# Substitutions in a minibinder against a peptidase A2 domain protein

The target was a peptidase A2 domain-containing protein from candidate phyla bacteria.

Target sequence: MDVEFDFEDNGETPFGHIYRPVARVGLKSPSVDKSVDIWMVVDTGADYTIIPRHFSEKLRISLERDCLKDITLGVGGTQTIYLLKSKISATIGSMQRRIPIAFFDNNEVPALLGRLGFLETFNTEFLKSHAVVFREN

Starting binder sequence: YRENIFEVAREMGLSESLASRIASLALAQKTTGVFLFETDSGEDVTVTVLREDGWRRIRVDLGESVAFITISPEGEFKSRISRHRARVR

Co-folded model of the target and the binder:
């Protein structure tokens, strides 16, 4: 079944009111019984699905053992990221995917729902009513 | 500001004990980062504290509810509570 998410209301600016596309993603690693639910920013400009560092602890993922350390170019310079070596189960609505995922080296950034192996596996609509729709087909 | 943050947390439905802890944490000197709590019923609470250019920004996530709290460099307090919404089609 398809799922629709209202944009997150992020308040007023001089350029107008910010509505940000977000989606609820349930992540489940083999070592944890419970799914970890994360509201991610839907970001067509992000190559990777990448989430704040602290989620590695909730997922019982070791950044040292289970990930490849990499460096990405970002605003203000380079950033260290950690690419999980194996895919993880991700659920959005009733739809499930095995996705590649990475972790930021810090927590002061939003979780990003990116294209590779995840966003691009859906037909996604961004509506002018400030909602995002994920379609299986 | 502590009372204001406490009241926002209470309005979200958090217990007095947890609301008090969050208010104290959010105002702790030089504190930034993400802090994880759990309600008595086992729900995850995520508190994000950011400081930049004299601004203090606090985000509290509980289930479908999210609170945004800002304190300006001049001391102006603002807050907003919103709900995330999803619909199966």
């Amino acid at each position: 079944m398809d799922v629709e998410f209202d944009f997150e209301d992020n308040g007023e600016t001089p350029f107008g009111h910010i509505y940000r596309p977000v989606a609820r993603v349930g992540l489940k690693s083999p070592s944890v019984d419970k799914s970890v639910d994360i509201w991610m920013v839907v970001d067509t400009g992000a190559d990777y699905t990448i989430i704040p560092r602290h989620f590695s602890e909730k997922l019982r993922i070791s950044l040292e053992r289970d990930c490849l350390k990499d460096i990405t170019l970002g605003v203000g310079g380079t950033q260290t990221i950690y690419l999980l070596k194996s895919k993880i189960s991700a659920t959005i609505g009733s739809m499930q995917r095995r996705i590649p995922i990475a972790f930021f080296d810090n927590n002061e950034v939003p979780a990003l729902l990116g294209r590779l192996g995840f966003l691009e596996t859906f037909n996604t609509e961004f509506l002018k009513s400030h909602a995002v729709v994920f379609r299986e087909n | 500001y502590r009372e204001n943050i406490f009241e926002v947390a209470r309005e979200m439905g958090l217990s007095e004990s947890l609301a008090s802890r969050i208010a104290s944490l959010a105002l702790a000197q030089k504190t930034t980062g993400v802090f994880l709590f759990e309600t008595d019923s086992g729900e995850d609470v995520t508190v994000t504290v950011l400081r930049e250019d004299g601004w203090r920004r606090i985000r509290v996530d509980l289930g479908e509810s999210v609170a945004f709290i800002t304190i300006s460099p001049e001391g102006e307090f603002k807050s907003r509570i919103s709900r995330h919404r999803a619909r199966v089609r």

All structures and outcomes below are computed predictions, and none was checked by experiment.

## 1. V34->T/R87->T

The binder carrying V34->T/R87->T came out behind the starting design in the prediction. Binder V34 had rested against target H54 and N107, while binder R87 had paired with the backbone of target E4 and formed salt bridges to target E4 and D6. The variant could not be placed reliably on the target. Either the added polarity at 34 or the lost charge at 87 may have been responsible, and neither substitution was kept.

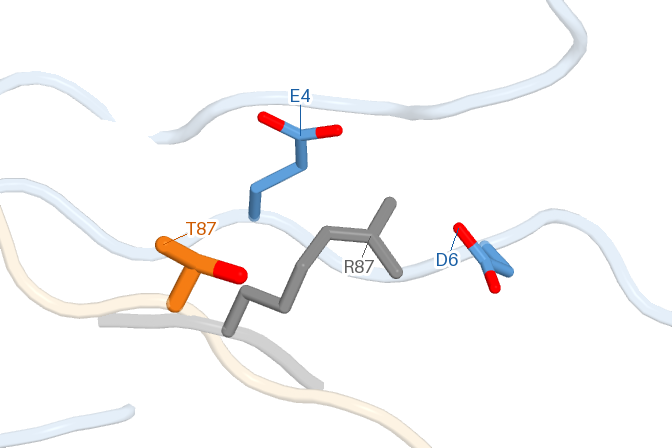
Binder R87->T beside target E4 and D6, with the old side chain gray, the new one orange and target residues blue. These views use one predicted model apiece and draw its polar contacts as dashes; the description keeps to bonds found in a majority of the models.

## 2. H84->P

H84->P gave a poorer predicted binder than the start and was dropped. From a binder loop, H84 had packed against target E8 and W39 and hydrogen-bonded to both. No dependable binding arrangement emerged for the variant. Proline lacks histidine's polar, aromatic ring and restricts the backbone, and either difference could have mattered.

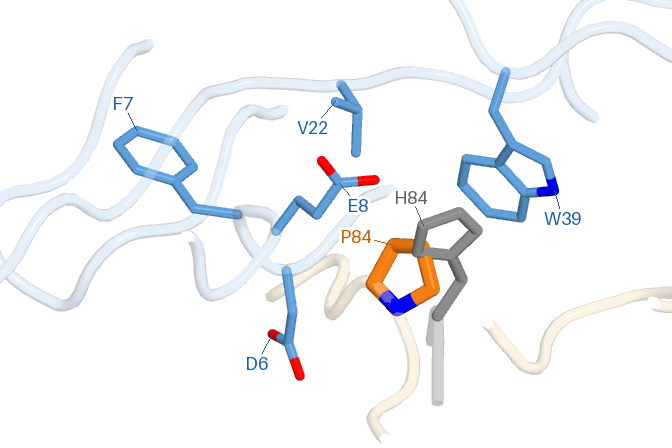
Binder H84->P, laid onto the earlier design's pose, with target D6, F7, E8, V22 and W39.

## 3. L36->Q/R59->L

With L36->Q/R59->L, the design was predicted to bind more weakly than the start, which was retained. Binder L36 had lain against target H54, and binder R59 had formed a salt bridge with target E8. The substitutions made a hydrophobic site polar and a charged site hydrophobic. The variant's position on the target was uncertain, and the two effects could not be separated.

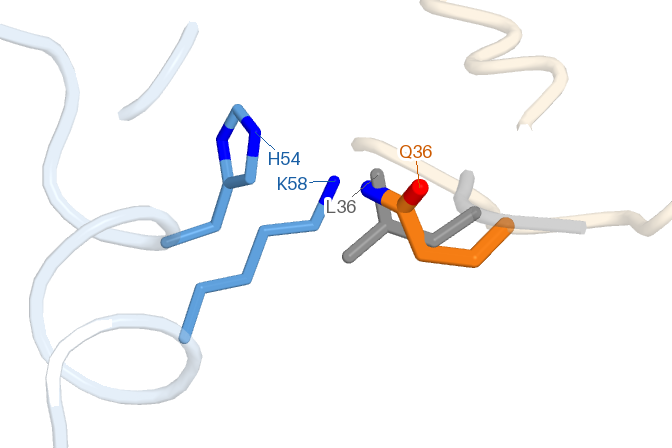
Binder L36->Q near target H54 and K58.

## 4. R59->K/A86->T

R59->K/A86->T came out level with the start in the prediction. Binder K59 held no steady contact in place of arginine's salt bridge to target E8, while binder T86 sat against target F5 as alanine had. Elsewhere, binder R80 reached target G11, and binder S82 hydrogen-bonded to the backbone of target D9. The salt bridge may have been dispensable, or these gains may have offset it. The start remained the best design so far.

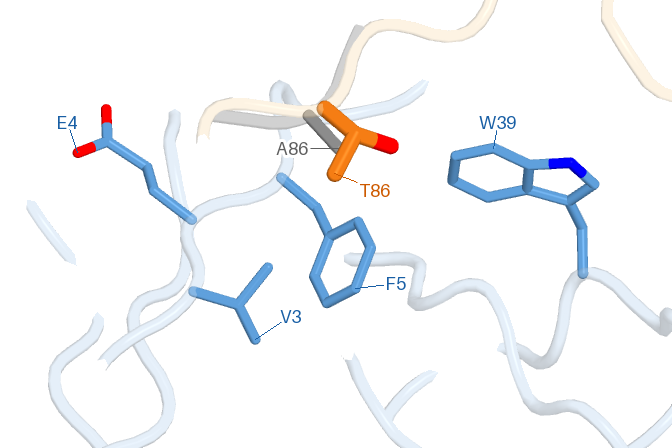
Binder A86->T with target V3, E4, F5 and W39.

## 5. S82->H

S82->H made a far better predicted binder and was carried forward. Serine, on the binder's fifth strand, had only grazed target D9. Histidine packed against target E8 and D9 and hydrogen-bonded to the D9 backbone, so the larger ring probably filled space that serine had left open. Nearby, binder E64 gained packing and a hydrogen bond with target W39. Binder H84 lost its hydrogen bonds to target E8 and W39, suggesting that they were not essential.

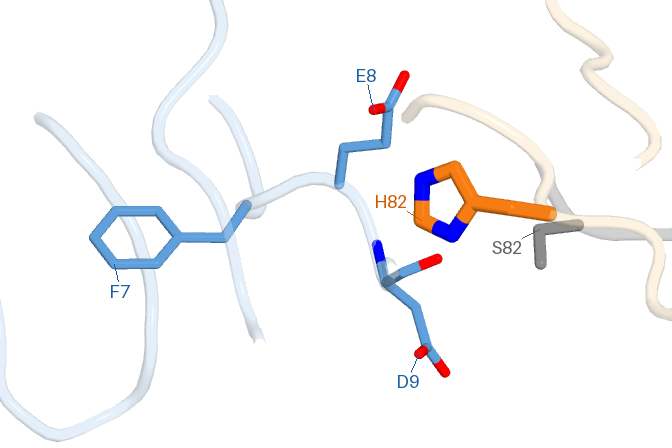
Binder S82->H alongside target F7, E8 and D9.

## 6. T46->I

Adding T46->I gave a design predicted to bind more tightly, and it became the best design so far. Threonine, on the binder's second strand, had scarcely reached target H54, whereas isoleucine lay against both H54 and F55 on a target helix. A larger, wholly nonpolar side chain plausibly suited those rings better. Binder T32 and R87 gained packing with target E108 and E4, respectively. Binder E64 lost its hydrogen bond to target W39, and binder R89 its contact with target V133.

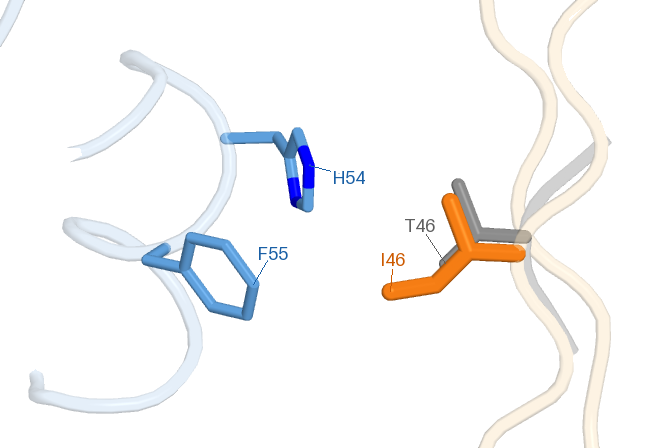
Binder T46->I facing target H54 and F55.

## 7. H84->R

H84->R fell far behind the best design so far in the prediction and was discarded. Binder H84 had packed against target E8 and W39. Arginine still met W39 and formed a salt bridge with E8. The backbone of binder G63 also gained a hydrogen bond to target W39, while binder E64 lost its packing there. These contacts did not explain so large a drop, though a compact ring may have fitted the site better than a long, flexible chain.

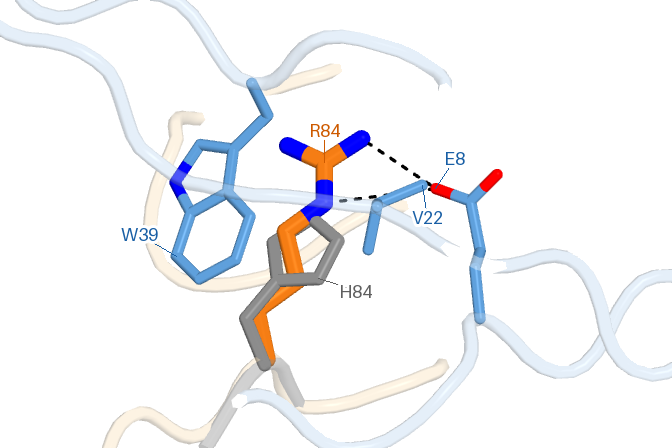
Binder H84->R with target E8, V22 and W39.

## 8. F68->W

The F68->W variant was a poorer predicted binder and was not kept. On the binder's fourth strand, phenylalanine had covered target E8 and N10. Tryptophan hydrogen-bonded to target D9 and spread over D9, N10, G11 and H17, leaving E8. Farther away, binder D44 gained contact with target H54, but binder T32, V34 and L36 lost packing with target E108, N107 and H54, respectively. The bulkier ring may have shifted the whole binder, making local contacts at the expense of distant ones.

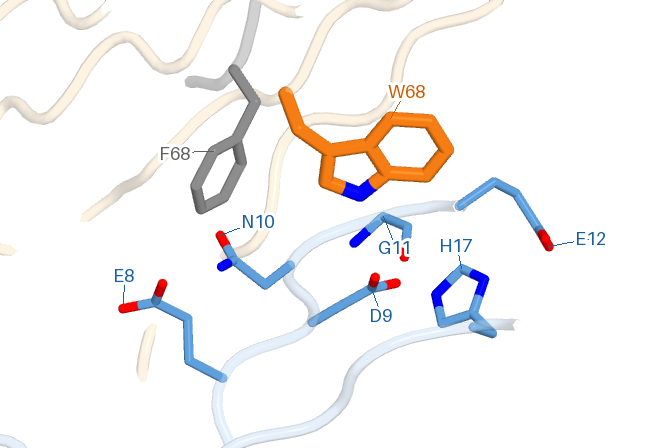
Binder F68->W among target E8, D9, N10, G11, E12 and H17.

## 9. E64->Q/F68->A

E64->Q/F68->A was predicted to bind much more weakly, and both substitutions were dropped. Binder E64 had formed a salt bridge with target R24 and leaned on target W39, but neutral glutamine only brushed W39. Binder A68 gave up the ring's packing against target E8 and N10, making only faint contact with N10 and G11. The distant packing lost in step 8 was lost here too. Either substitution could have driven the decline.

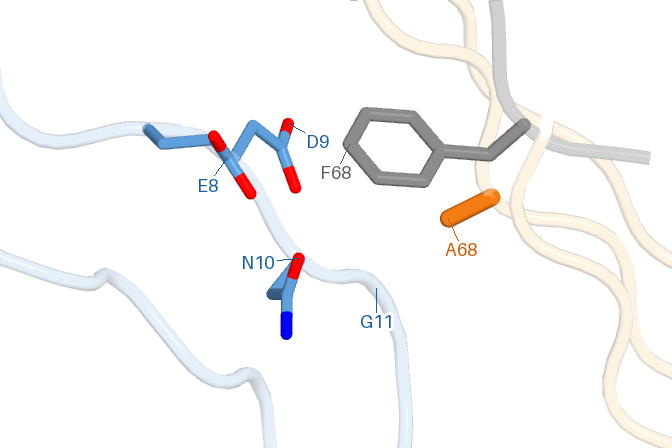
Binder F68->A opposite target E8, D9, N10 and G11.

## 10. V34->A/H84->R

V34->A/H84->R produced a far poorer predicted binder and was set aside. Binder A34 preserved valine's contacts with target N107 and E108, and binder R84 again bridged to target E8 and touched W39. Binder I46 lost its packing with target F55, binder R59 its salt bridge to target E8, and binder R87 its packing with target E4. Since H84->R alone had caused a large drop, this step said little about alanine at 34.

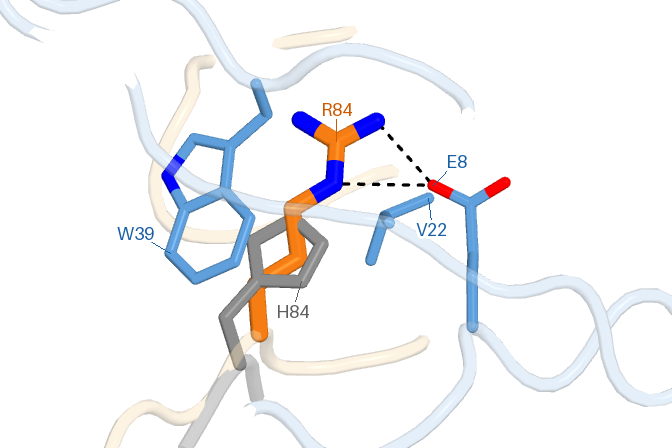
Binder H84->R next to target E8, V22 and W39.

## 11. H84->V

Predicted binding was much weaker with H84->V, so histidine stayed. Where binder H84 had rested against target E8 and W39, the valine variant yielded no trustworthy complex to inspect. With proline, arginine and valine all behind, the likely inference was that this loop position favored histidine's size and flat shape, which neither charge nor hydrophobicity replaced.

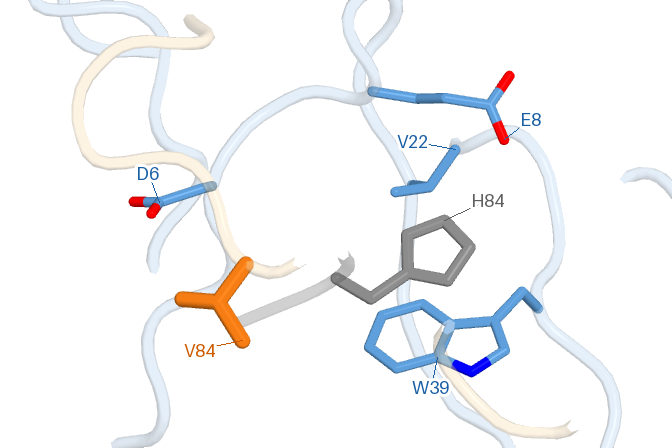
Binder H84->V, superimposed on the earlier design's pose, with target D6, E8, V22 and W39.

## 12. G33->R/E64->D

G33->R/E64->D left predicted binding about unchanged and was not adopted. Binder R33, like glycine, hardly reached target E108. Binder D64 kept the salt bridge to target R24 and the packing against target W39, and added a hydrogen bond to W39. The shorter acid therefore appeared able to do glutamate's job.

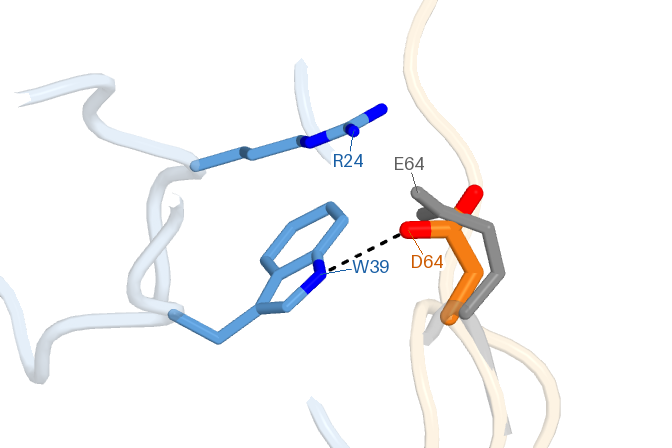
Binder E64->D with target R24 and W39.

## 13. G63->L/R80->H

G63->L/R80->H came out ahead in the prediction, and both substitutions joined the best design so far. Binder G63, in a loop, had made only glancing contact with target W39. Leucine packed against target R24 and D37, and its backbone hydrogen-bonded to W39. Binder H80 kept arginine's hydrogen bond to the target D9 backbone but lost the salt bridge to D9 and the contacts with target N10. Binder E64 and R87 also lost packing with target W39 and E4, respectively. The added leucine surface was a plausible source of the gain, but neither substitution was tried alone.

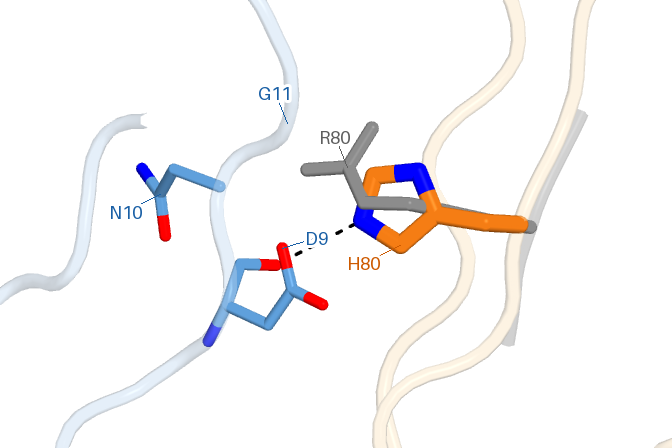
Binder R80->H beside target D9, N10 and G11.

## 14. G33->R

On its own, G33->R was neither a better nor a poorer predicted binder, and glycine was retained. Both residues at binder position 33 stayed at the margin of target E108. Despite the opposite charges, no salt bridge formed, in agreement with step 12.

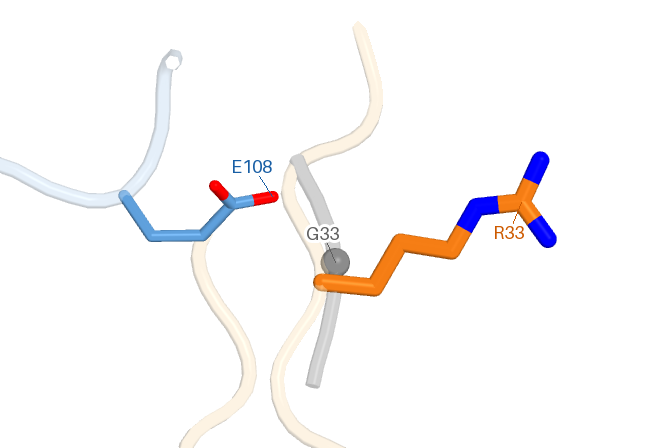
Binder G33->R near target E108.

## 15. F68->D

F68->D put the design far behind in the prediction and was rejected. Binder F68 had packed against target E8 and N10, whereas aspartate only skimmed N10. Loss of the ring's surface was a likely cause, perhaps compounded by placing a negative charge near the target's acidic E8 and D9.

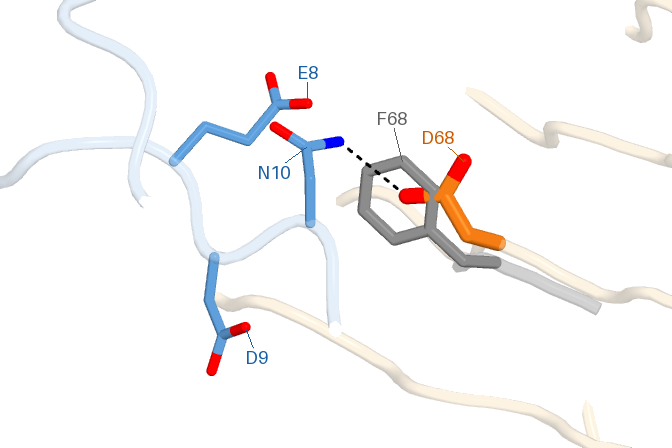
Binder F68->D facing target E8, D9 and N10.

## 16. T32->S

The T32->S variant was predicted to bind about as tightly as the best design so far and was not carried forward. Without threonine's methyl group, this binder loop residue largely lost touch with target E108. Binder L50 packed against target E108 instead, and binder R87 regained packing with target E4, which may have compensated.

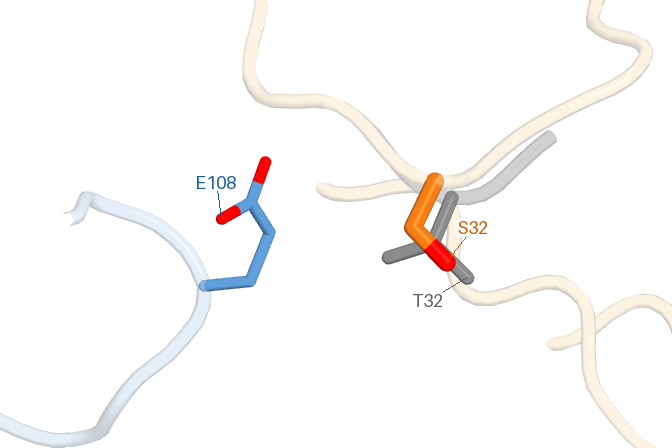
Binder T32->S next to target E108.

## 17. H80->R/H84->R

H80->R/H84->R was a poorer predicted binder, and both histidines stayed. Binder R80 recovered its salt bridge to target D9 and its contacts with target N10. Binder R84 traded histidine's packing against target E8 for a salt bridge and still touched target W39. Meanwhile, binder H82 lost its hydrogen bond to the target D9 backbone. Step 7 pointed to H84->R as the likelier cause, though the drop here was smaller.

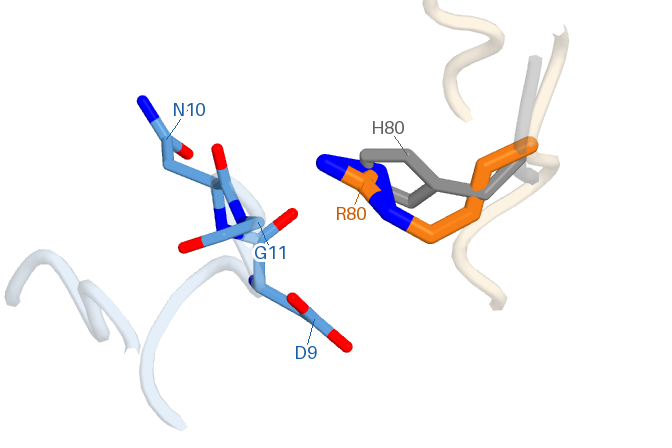
Binder H80->R with target D9, N10 and G11.

## The resulting design

The best design overall carried T46->I/G63->L/R80->H/S82->H. It was a far better predicted binder than the start, and its interface was modelled with confidence.

Final binder sequence: YRENIFEVAREMGLSESLASRIASLALAQKTTGVFLFETDSGEDVIVTVLREDGWRRIRVDLLESVAFITISPEGEFKSHIHRHRARVR

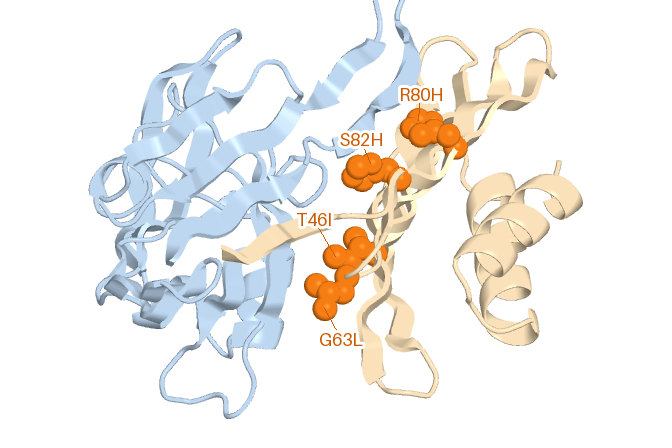
The whole final complex, with the target pale blue, the binder pale orange and side chains that differ from the start as orange spheres.

## What this target wants from a binder

The predictions favored rings of moderate size against target E8, D9, N10 and W39: phenylalanine at binder position 68 and histidine at 82 and 84. They also favored nonpolar isoleucine at binder position 46 against target H54 and F55, and binder L63 and H80 as a pair. Either acid at binder position 64 kept the salt bridge to target R24.

In the final model, binder R85, R87 and R89 paired backbone to backbone with target D6, D4's counterpart E4 and D2 along a target strand. Binder V34 and L36 supplied hydrophobic contacts, and binder E38 and D44 formed salt bridges with target K58. None of these positions was varied alone. The substitutions tried at binder positions 32 and 33 made little difference.

The predictions argued against replacing binder H84 with proline, valine or arginine, and against a bulkier ring or a small acid at binder position 68. Although the target segment was acidic, an extra salt bridge to it did not ensure tighter predicted binding, and side-chain fit appeared to matter more.